The target is a molybdopterin oxidoreductase from Chloroflexota.

Target sequence: MSEQRHFICITCPVGCAIDALVEGDELLEIKGHACNRGIAFIREELSAPKRMLTTTVRVEKGELPLVPVRSAEALPKEALLKVASLLRRVVLEAPISEHQLVMGDVLHTGVDIITSRAVSRSEN

Starting nanobody, numbered sequentially along the chain: EVQLVESGGGVVQPGGSLRLSCAASGFTLSGNALYWYRQAAGIERELIASISSGGSTSYVDSVKGRFTISRDNSENTMYLQMNSLRAEDTGLYYCATLYEDEGLLRQVWGQGTLVTVSS

Co-folded model of the target and the binder:
Amino acid sequence: MSEQRHFICITCPVGCAIDALVEGDELLEIKGHACNRGIAFIREELSAPKRMLTTTVRVEKGELPLVPVRSAEALPKEALLKVASLLRRVVLEAPISEHQLVMGDVLHTGVDIITSRAVSRSEN
Amino acid sequence: EVQLVESGGGVVQPGGSLRLSCAASGFTLSGNALYWYRQAAGIERELIASISSGGSTSYVDSVKGRFTISRDNSENTMYLQMNSLRAEDTGLYYCATLYEDEGLLRQVWGQGTLVTVSS
Repeated sequence: MSEQRHFICITCPVGCAIDALVEGDELLEIKGHACNRGIAFIREELSAPKRMLTTTVRVEKGELPLVPVRSAEALPKEALLKVASLLRRVVLEAPISEHQLVMGDVLHTGVDIITSRAVSRSEN
Repeated sequence: EVQLVESGGGVVQPGGSLRLSCAASGFTLSGNALYWYRQAAGIERELIASISSGGSTSYVDSVKGRFTISRDNSENTMYLQMNSLRAEDTGLYYCATLYEDEGLLRQVWGQGTLVTVSS
């Protein structure tokens, strides 16, 4: 299905406001006083690589010492190492629920990091 | 000691309002994303609102438009303004954050404050 998206072109000082009709990463129509650079800019923005993040974070007082975590949505590719580095510093305390929020809006990406499984508290 | 303490819960009629507070001690909130969770009886805690260190907010659909999260870094306190309360909002409300401890980011929770919505 198609959707309308709004962009501000950054390729020149004019800063054109561009409305684009898109389907997935395909540009169907464009409105506004766009130049060829603005069109190329829109196409690059639509194809920017994103990747899901999966890793583990440390757990204290759990029956397991680590819990798998994942991004709730794909992250910009360039953010993956920074997010992974940040998550290596995180320590959670059991009990942990499946899909529990680990970190919200990570590094201002609008993407949450959540757990992929539960970890029970160890008996003690 | 690192601590979060919630306050402001109570009994309120449907359609009423409450303002919850979460005060931090032993660390500074200003560099941290902050979260409100709630827990109804027999259910796991659910995240309902968050605010980033820069002030950007996020809410679950069931509370959008009714609840407002805010922070006051000078008072080392976070707030949850709850308007148009419904019976299904009844529960124990917790604040949470990550704080830095010797290079680690550790989760800290408050003890919870009870909100009861009934006529």

Every structure and binding outcome here comes from computation, and none from measurement.

## Mutant E100T

Q: Would E100T be a gain or a loss for binding to the target?

A: A predicted loss. In the starting design, which is the first baseline, Glu100 in the binder's CDR3 forms a salt bridge with target Arg89. Threonine is short and uncharged, so it cannot make that bridge. The mutant has no reliably modelled position on the target, however, so the cause of the loss is uncertain.

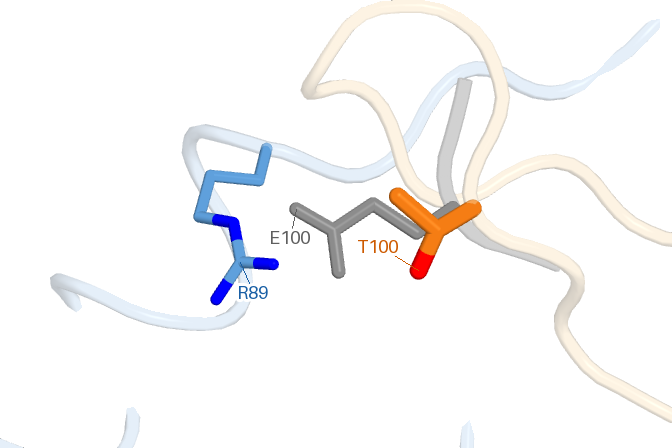
E100T beside target Arg89, with the old side chain in gray, the new one in orange and the target in blue. In every panel, a dashed line is a polar contact in that particular model; the description keeps to bonds found in a majority of the models.

## Mutant A33D+S52T

Q: Is the A33D+S52T version a better binder than the baseline?

A: Yes, it is predicted to be better, and it becomes the baseline. Ala33 in CDR1 has no consistent partner, whereas Asp33 rests against target Leu101 and Met103 and hydrogen-bonds to the Gly104 backbone. In CDR2, Ser52 only grazes target Asp105, while Thr52 sits against Gly104.

Binder Tyr35 also gains hydrogen bonds to the backbone of target Leu101 and Val102, and binder Tyr37 gains one to target Gln100, though some packing is lost elsewhere. The pair probably seats the binder better on this target loop, but this comparison cannot divide the credit.

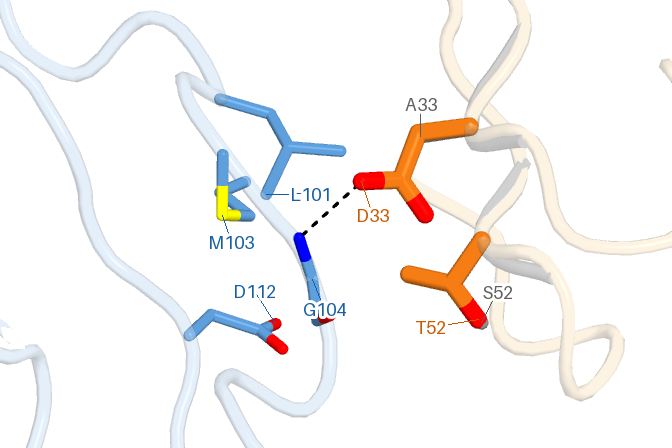
A33D+S52T near target Leu101, Met103, Gly104 and Asp112, with the old binder laid onto the new pose.

## Mutant D33V

Q: Does D33V improve binding, or is it a liability?

A: It is a predicted liability. Valine only brushes target Gly104, giving up the aspartate's backbone hydrogen bond and its packing against target Leu101 and Met103. Binder Ser50, Thr52 and Gln107 lose contacts too. Since Thr52 is still present, Asp33 appears to matter in its own right, perhaps because a short polar group suits this stretch of backbone.

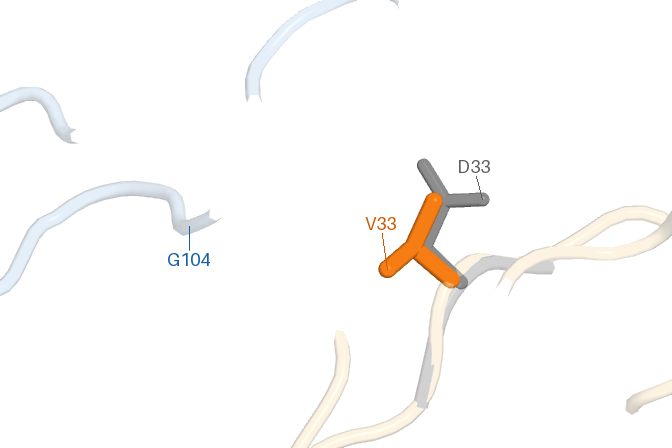
D33V beside target Gly104, with the old binder laid onto the new pose.

## Mutant L105Q

Q: What happens to binding if we go with L105Q?

A: Modelled binding gets weaker. Like leucine, glutamine at this CDR3 position lies against target Val90 and keeps the backbone-to-backbone hydrogen bonds with Arg89 and Val91. Elsewhere, binder Tyr35 loses its bond to target Val102, and binder Gln107 comes off target Leu92. A polar amide is probably a poor match for these largely hydrophobic surroundings.

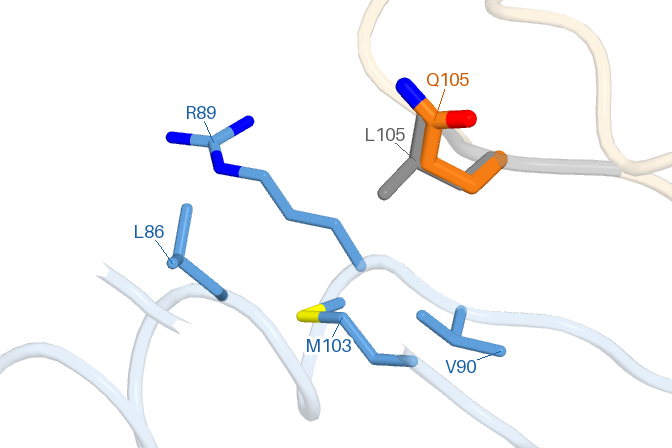
L105Q among target Leu86, Arg89, Val90 and Met103.

## Mutant E100W

Q: How would you characterise the effect of E100W on binding?

A: Neutral: predicted binding is about the same, and the baseline keeps Glu100. Tryptophan trades the salt bridge with target Arg89 for packing against Leu86 and Arg89, while binder Leu98 replaces Gln107 against target Leu92. The broad ring may make up for the lost charge pair, which is evidently not indispensable.

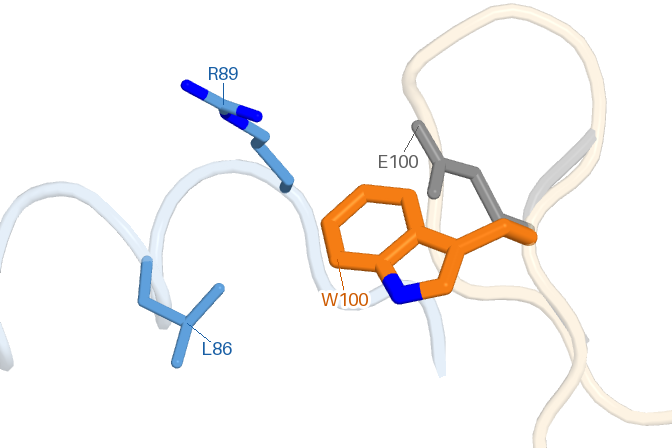
E100W beside target Leu86 and Arg89.

## Mutant L98R

Q: Good or bad for binding: L98R?

A: Neither, by prediction, so Leu98 stays. This CDR3 leucine lies loosely beside target Val90, Val91, Leu92, Val102 and Met103. Arginine presses against Leu92 and hydrogen-bonds to the Val102 backbone. Binder Gln107 and Tyr35 lose those same contacts, however, and Gln107 also loses its bond to target Glu93. The gains and losses seem to cancel.

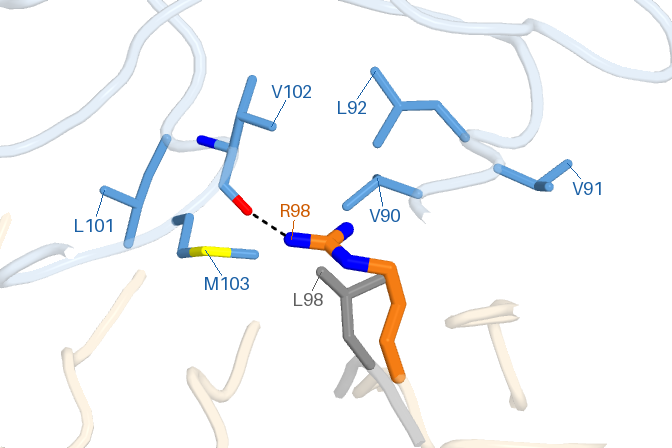
L98R among target Val90, Val91, Leu92, Leu101, Val102 and Met103.

## Mutant R106E

Q: Would R106E be a gain or a loss for binding?

A: A large predicted loss. Arg106 in CDR3 forms a salt bridge with target Glu60, and with glutamate there the binder cannot be placed with any confidence. Reversing the charge would set two acidic side chains near each other, so a likely explanation is that attraction turns into repulsion.

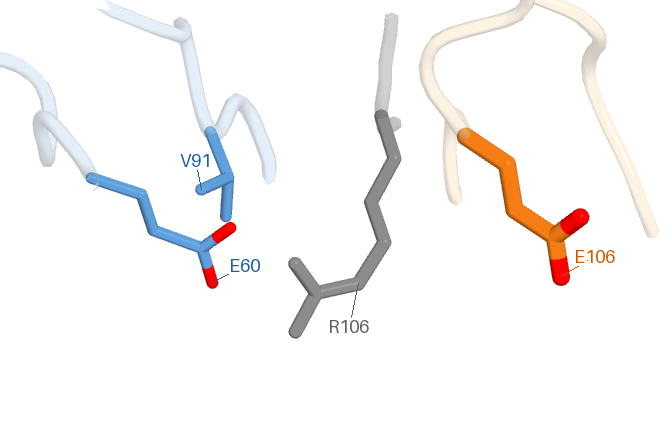
R106E near target Glu60 and Val91, with the mutant laid onto the baseline's pose.

## Mutant L98V

Q: Does the L98V version bind better than the baseline?

A: No, it is predicted to be a poorer binder. Where leucine lightly touches several target residues, valine settles against Met103, and the binder shifts. New packing appears elsewhere, but binder Asp33 and Tyr35 lose their hydrogen bonds to the backbone of target Leu101, Val102 and Gly104. The shorter, beta-branched side chain may draw the binder out of alignment with that loop.

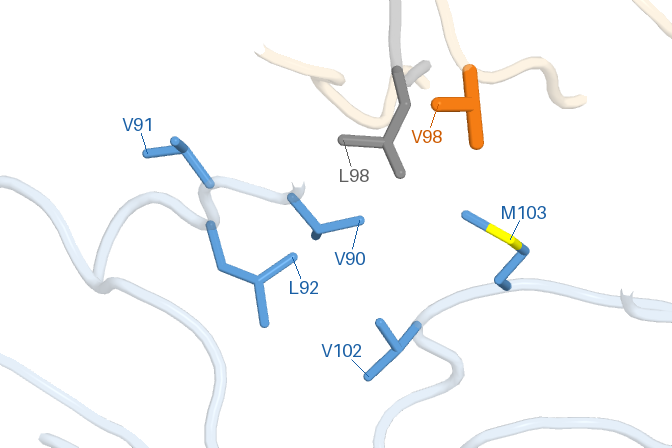
L98V among target Val90, Val91, Leu92, Val102 and Met103.

## Mutant L105F

Q: Does L105F improve binding, or is it a liability?

A: It improves predicted binding and joins the baseline. Phenylalanine keeps the backbone hydrogen bonds with target Arg89 and Val91, and extends the packing from Val90 to Leu86 and Arg89. Next door, binder Arg106 gains contact with target Val91. The larger nonpolar ring probably fills the space between the target's helix and strand more fully than leucine does.

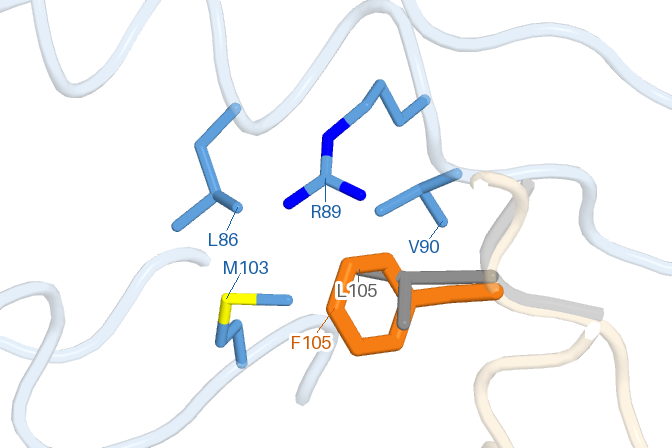
L105F among target Leu86, Arg89, Val90 and Met103.

## Mutant D33R+R106Y

Q: What happens to binding with D33R+R106Y?

A: It is predicted to get much weaker. Arg33 still bonds to the target's Gly104 backbone and adds a salt bridge with Asp105, but leaves Leu101. Tyr106 stays against target Val91 but cannot form the salt bridge to Glu60. The binder moves, and its Tyr35 swaps backbone bonds at target Leu101 and Val102 for one at Gly104. Either substitution, or both, could be responsible.

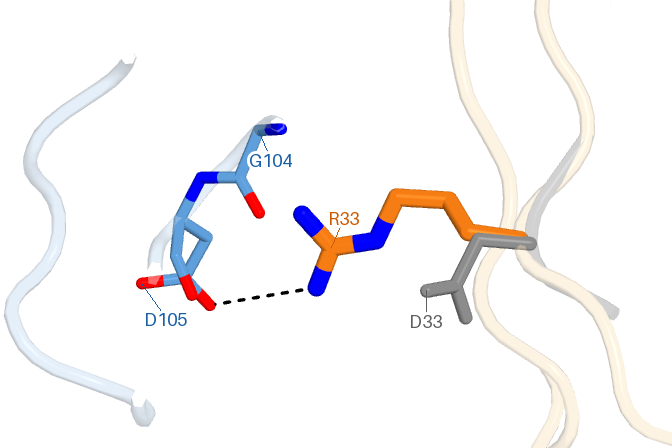
D33R beside target Gly104 and Asp105, with the old binder laid onto the new pose.

## Mutant D33S

Q: What is the effect of D33S on binding to the target?

A: Strongly unfavourable: computed binding suffers badly. Serine makes no lasting contact, whereas aspartate touches target Leu101 and bonds to the Gly104 backbone. As the binder shifts, its Tyr35 loses the bonds to target Leu101 and Val102, and its Glu44 leaves target Pro95. Polarity alone seems insufficient at position 33, and aspartate's reach or charge may help hold the whole arrangement in place.

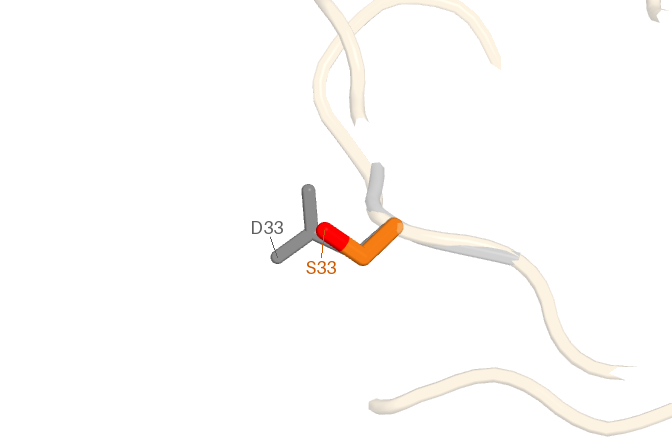
D33S, with the old binder laid onto the new pose and no target residue near enough to draw.

## Mutant S50M+L98I

Q: Good or bad for binding: S50M+L98I?

A: Very bad, in the prediction. Ser50 in CDR2 sits against target Leu101, while the longer methionine finds no stable partner. Ile98 retains only a faint touch on target Val102. Binder Tyr35 loses its bond to that valine, and framework Glu44 loses contact with target Pro95 and Arg121. Bulk at position 50 or beta-branching at 98 could be at fault, but neither substitution is tested alone.

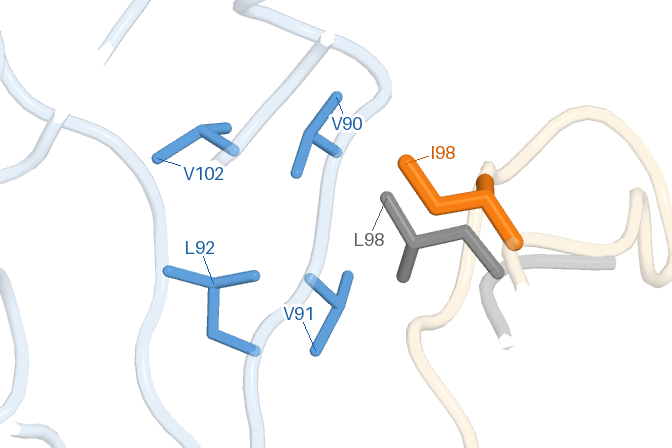
L98I among target Val90, Val91, Leu92 and Val102.

## Mutant D33L+L104H

Q: Would D33L+L104H be a gain or a loss?

A: A large predicted loss. In the baseline, binder Asp33 holds the target loop at Leu101 and Gly104, and Leu104 in CDR3 leans on target Arg89. The mutant's placement is too uncertain for its contacts to explain the result. Leucine's inability to make the aspartate's hydrogen bond is a reasonable suspect, though His104 may contribute.

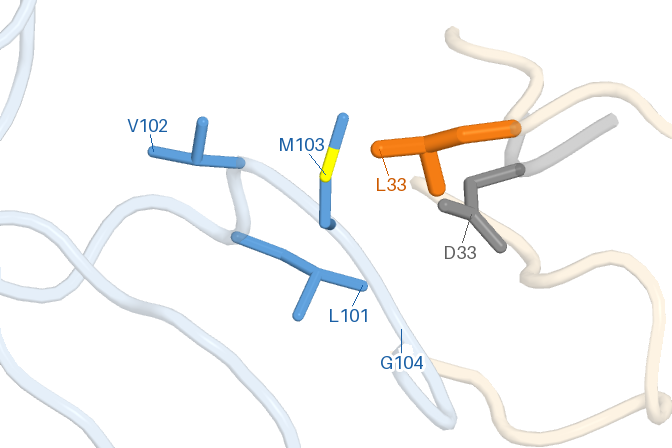
D33L near target Leu101, Val102, Met103 and Gly104.

## Mutant L104I

Q: Is the L104I version a better binder than the baseline?

A: No, they are predicted to be on par, and Leu104 stays. Leucine rests on target Arg89, whereas isoleucine only skims Arg89 and Val91. The looser contact has little apparent cost, which suggests that this side chain carries only a small share of the interface.

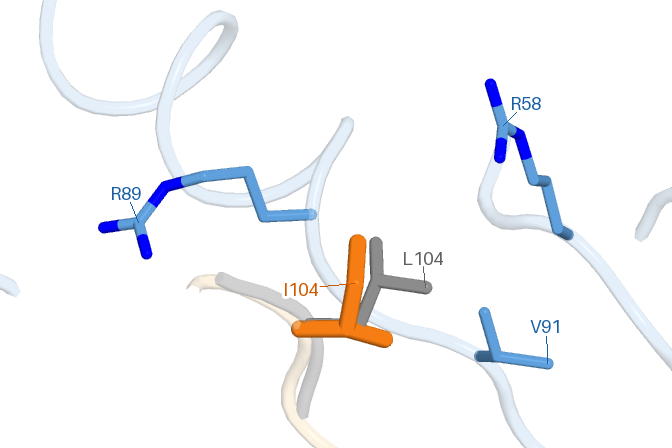
L104I beside target Arg58, Arg89 and Val91.

## Mutant Y35E+L98V

Q: Does Y35E+L98V improve binding, or is it a liability?

A: It is a serious predicted liability. Tyr35 in CDR1 lies against target Leu101 and bonds to the backbone of Leu101 and Val102, while Glu35 hardly reaches Leu101. Val98 makes only glancing contacts, and binder Glu44 and Ser50 lose packing, despite some new contacts elsewhere. L98V alone hurts an earlier baseline, so the tyrosine's missing ring and hydroxyl are probably only part of the cause.

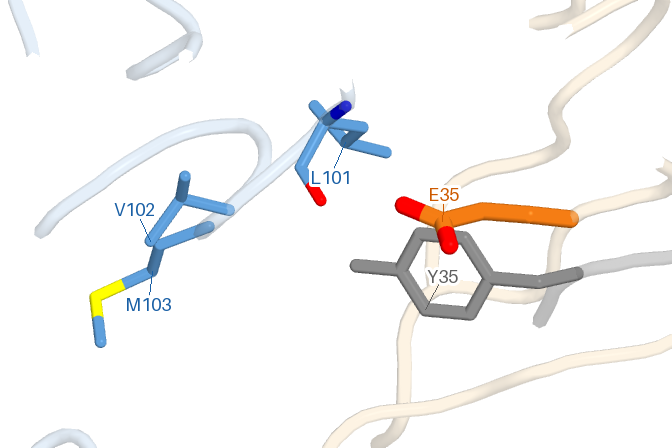
Y35E beside target Leu101, Val102 and Met103.

## Mutant Q107H

Q: What happens to binding if we go with Q107H?

A: Predicted binding improves, and His107 enters the baseline. Like glutamine, histidine at this CDR3 position contacts target Leu92 and hydrogen-bonds to the Glu93 backbone, but it also packs against Glu93. Its flat, rigid ring plausibly offers a better packing surface while preserving the polar contact.

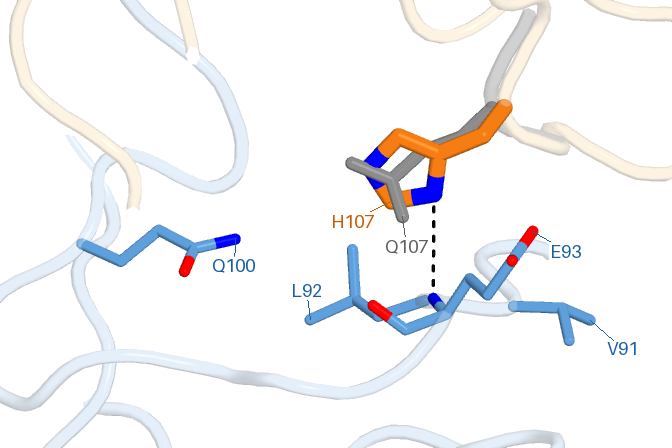
Q107H among target Val91, Leu92, Glu93 and Gln100.

## Mutant D33R+F105L

Q: How would you characterise the effect of D33R+F105L?

A: Strongly unfavourable for modelled binding. Arg33 gives up the aspartate's contacts with target Leu101, Met103 and Gly104, reaching instead to Asp105 and His108. The binder shifts, and its Tyr35 loses its hold on target Leu101 and Val102. Leu105 touches the same target residues as phenylalanine, although it undoes an earlier gain. The contacts point more toward Arg33, but the two effects are not separated.

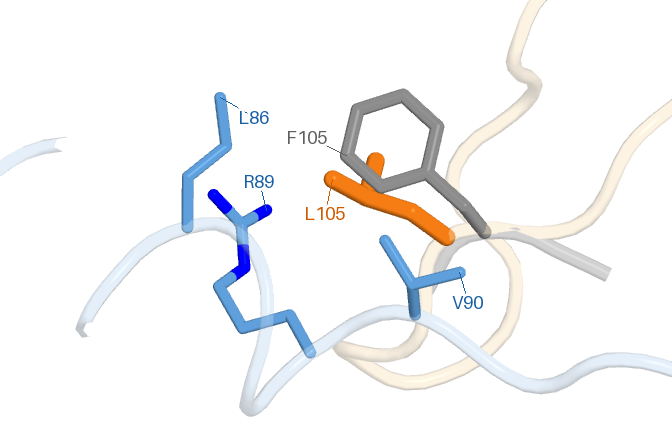
F105L beside target Leu86, Arg89 and Val90.

## Mutant E100Y+L104W

Q: Good or bad for binding: E100Y+L104W?

A: Neither good nor bad, as predicted, so the baseline stands. Tyr100 loses the salt bridge to target Arg89 and finds no regular contact in its place. Trp104 spreads over target Arg58, Arg89 and Val91, where leucine packs only against Arg89. The wider packing may offset the lost bridge, or both substitutions may simply matter little.

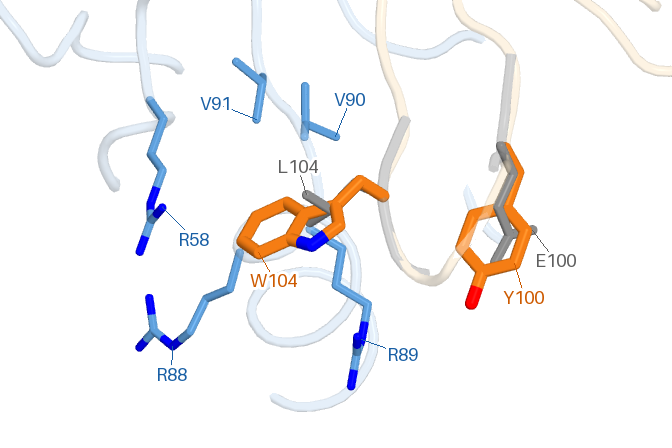
E100Y+L104W near target Arg58, Arg88, Arg89, Val90 and Val91.

## What the target wants from a binder

The best design carries A33D+S52T+L105F+Q107H. It is predicted to bind far better than the starting nanobody, and its interface is modelled with confidence.

Final sequence: EVQLVESGGGVVQPGGSLRLSCAASGFTLSGNDLYWYRQAAGIERELIASITSGGSTSYVDSVKGRFTISRDNSENTMYLQMNSLRAEDTGLYYCATLYEDEGLFRHVWGQGTLVTVSS

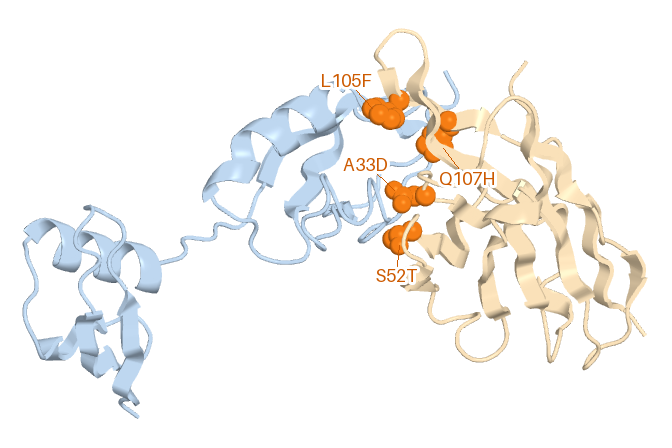
The whole final complex, with the target in pale blue, the binder in pale orange and the side chains that differ from the start as orange spheres.

The predictions favor a binder that holds two neighbouring parts of the target. On the loop from Leu101 to Gly104, they favor binder Asp33 and Tyr35, which combine packing with hydrogen bonds to the target backbone, supported by the small Ser50 and Thr52. Along the target's helix and strand from Leu86 to Glu93, they favor CDR3 backbone pairing, a large hydrophobic ring at binder position 105 and histidine at 107. Between those two, the positive charge of Arg106 complements target Glu60.

Binder positions 100 and 104 are more forgiving, with several aromatic or hydrophobic replacements leaving predicted binding level, although threonine at 100 lowers it. Position 98 accepts leucine or arginine, while every mutant with a beta-branched residue there fares worse.

The predictions argue against replacing Asp33, putting a polar amide at 105 or reversing the charge at 106. They also disfavor shifts that pull Tyr35 from its backbone partners on the target, even when a new salt bridge or extra packing comes in exchange.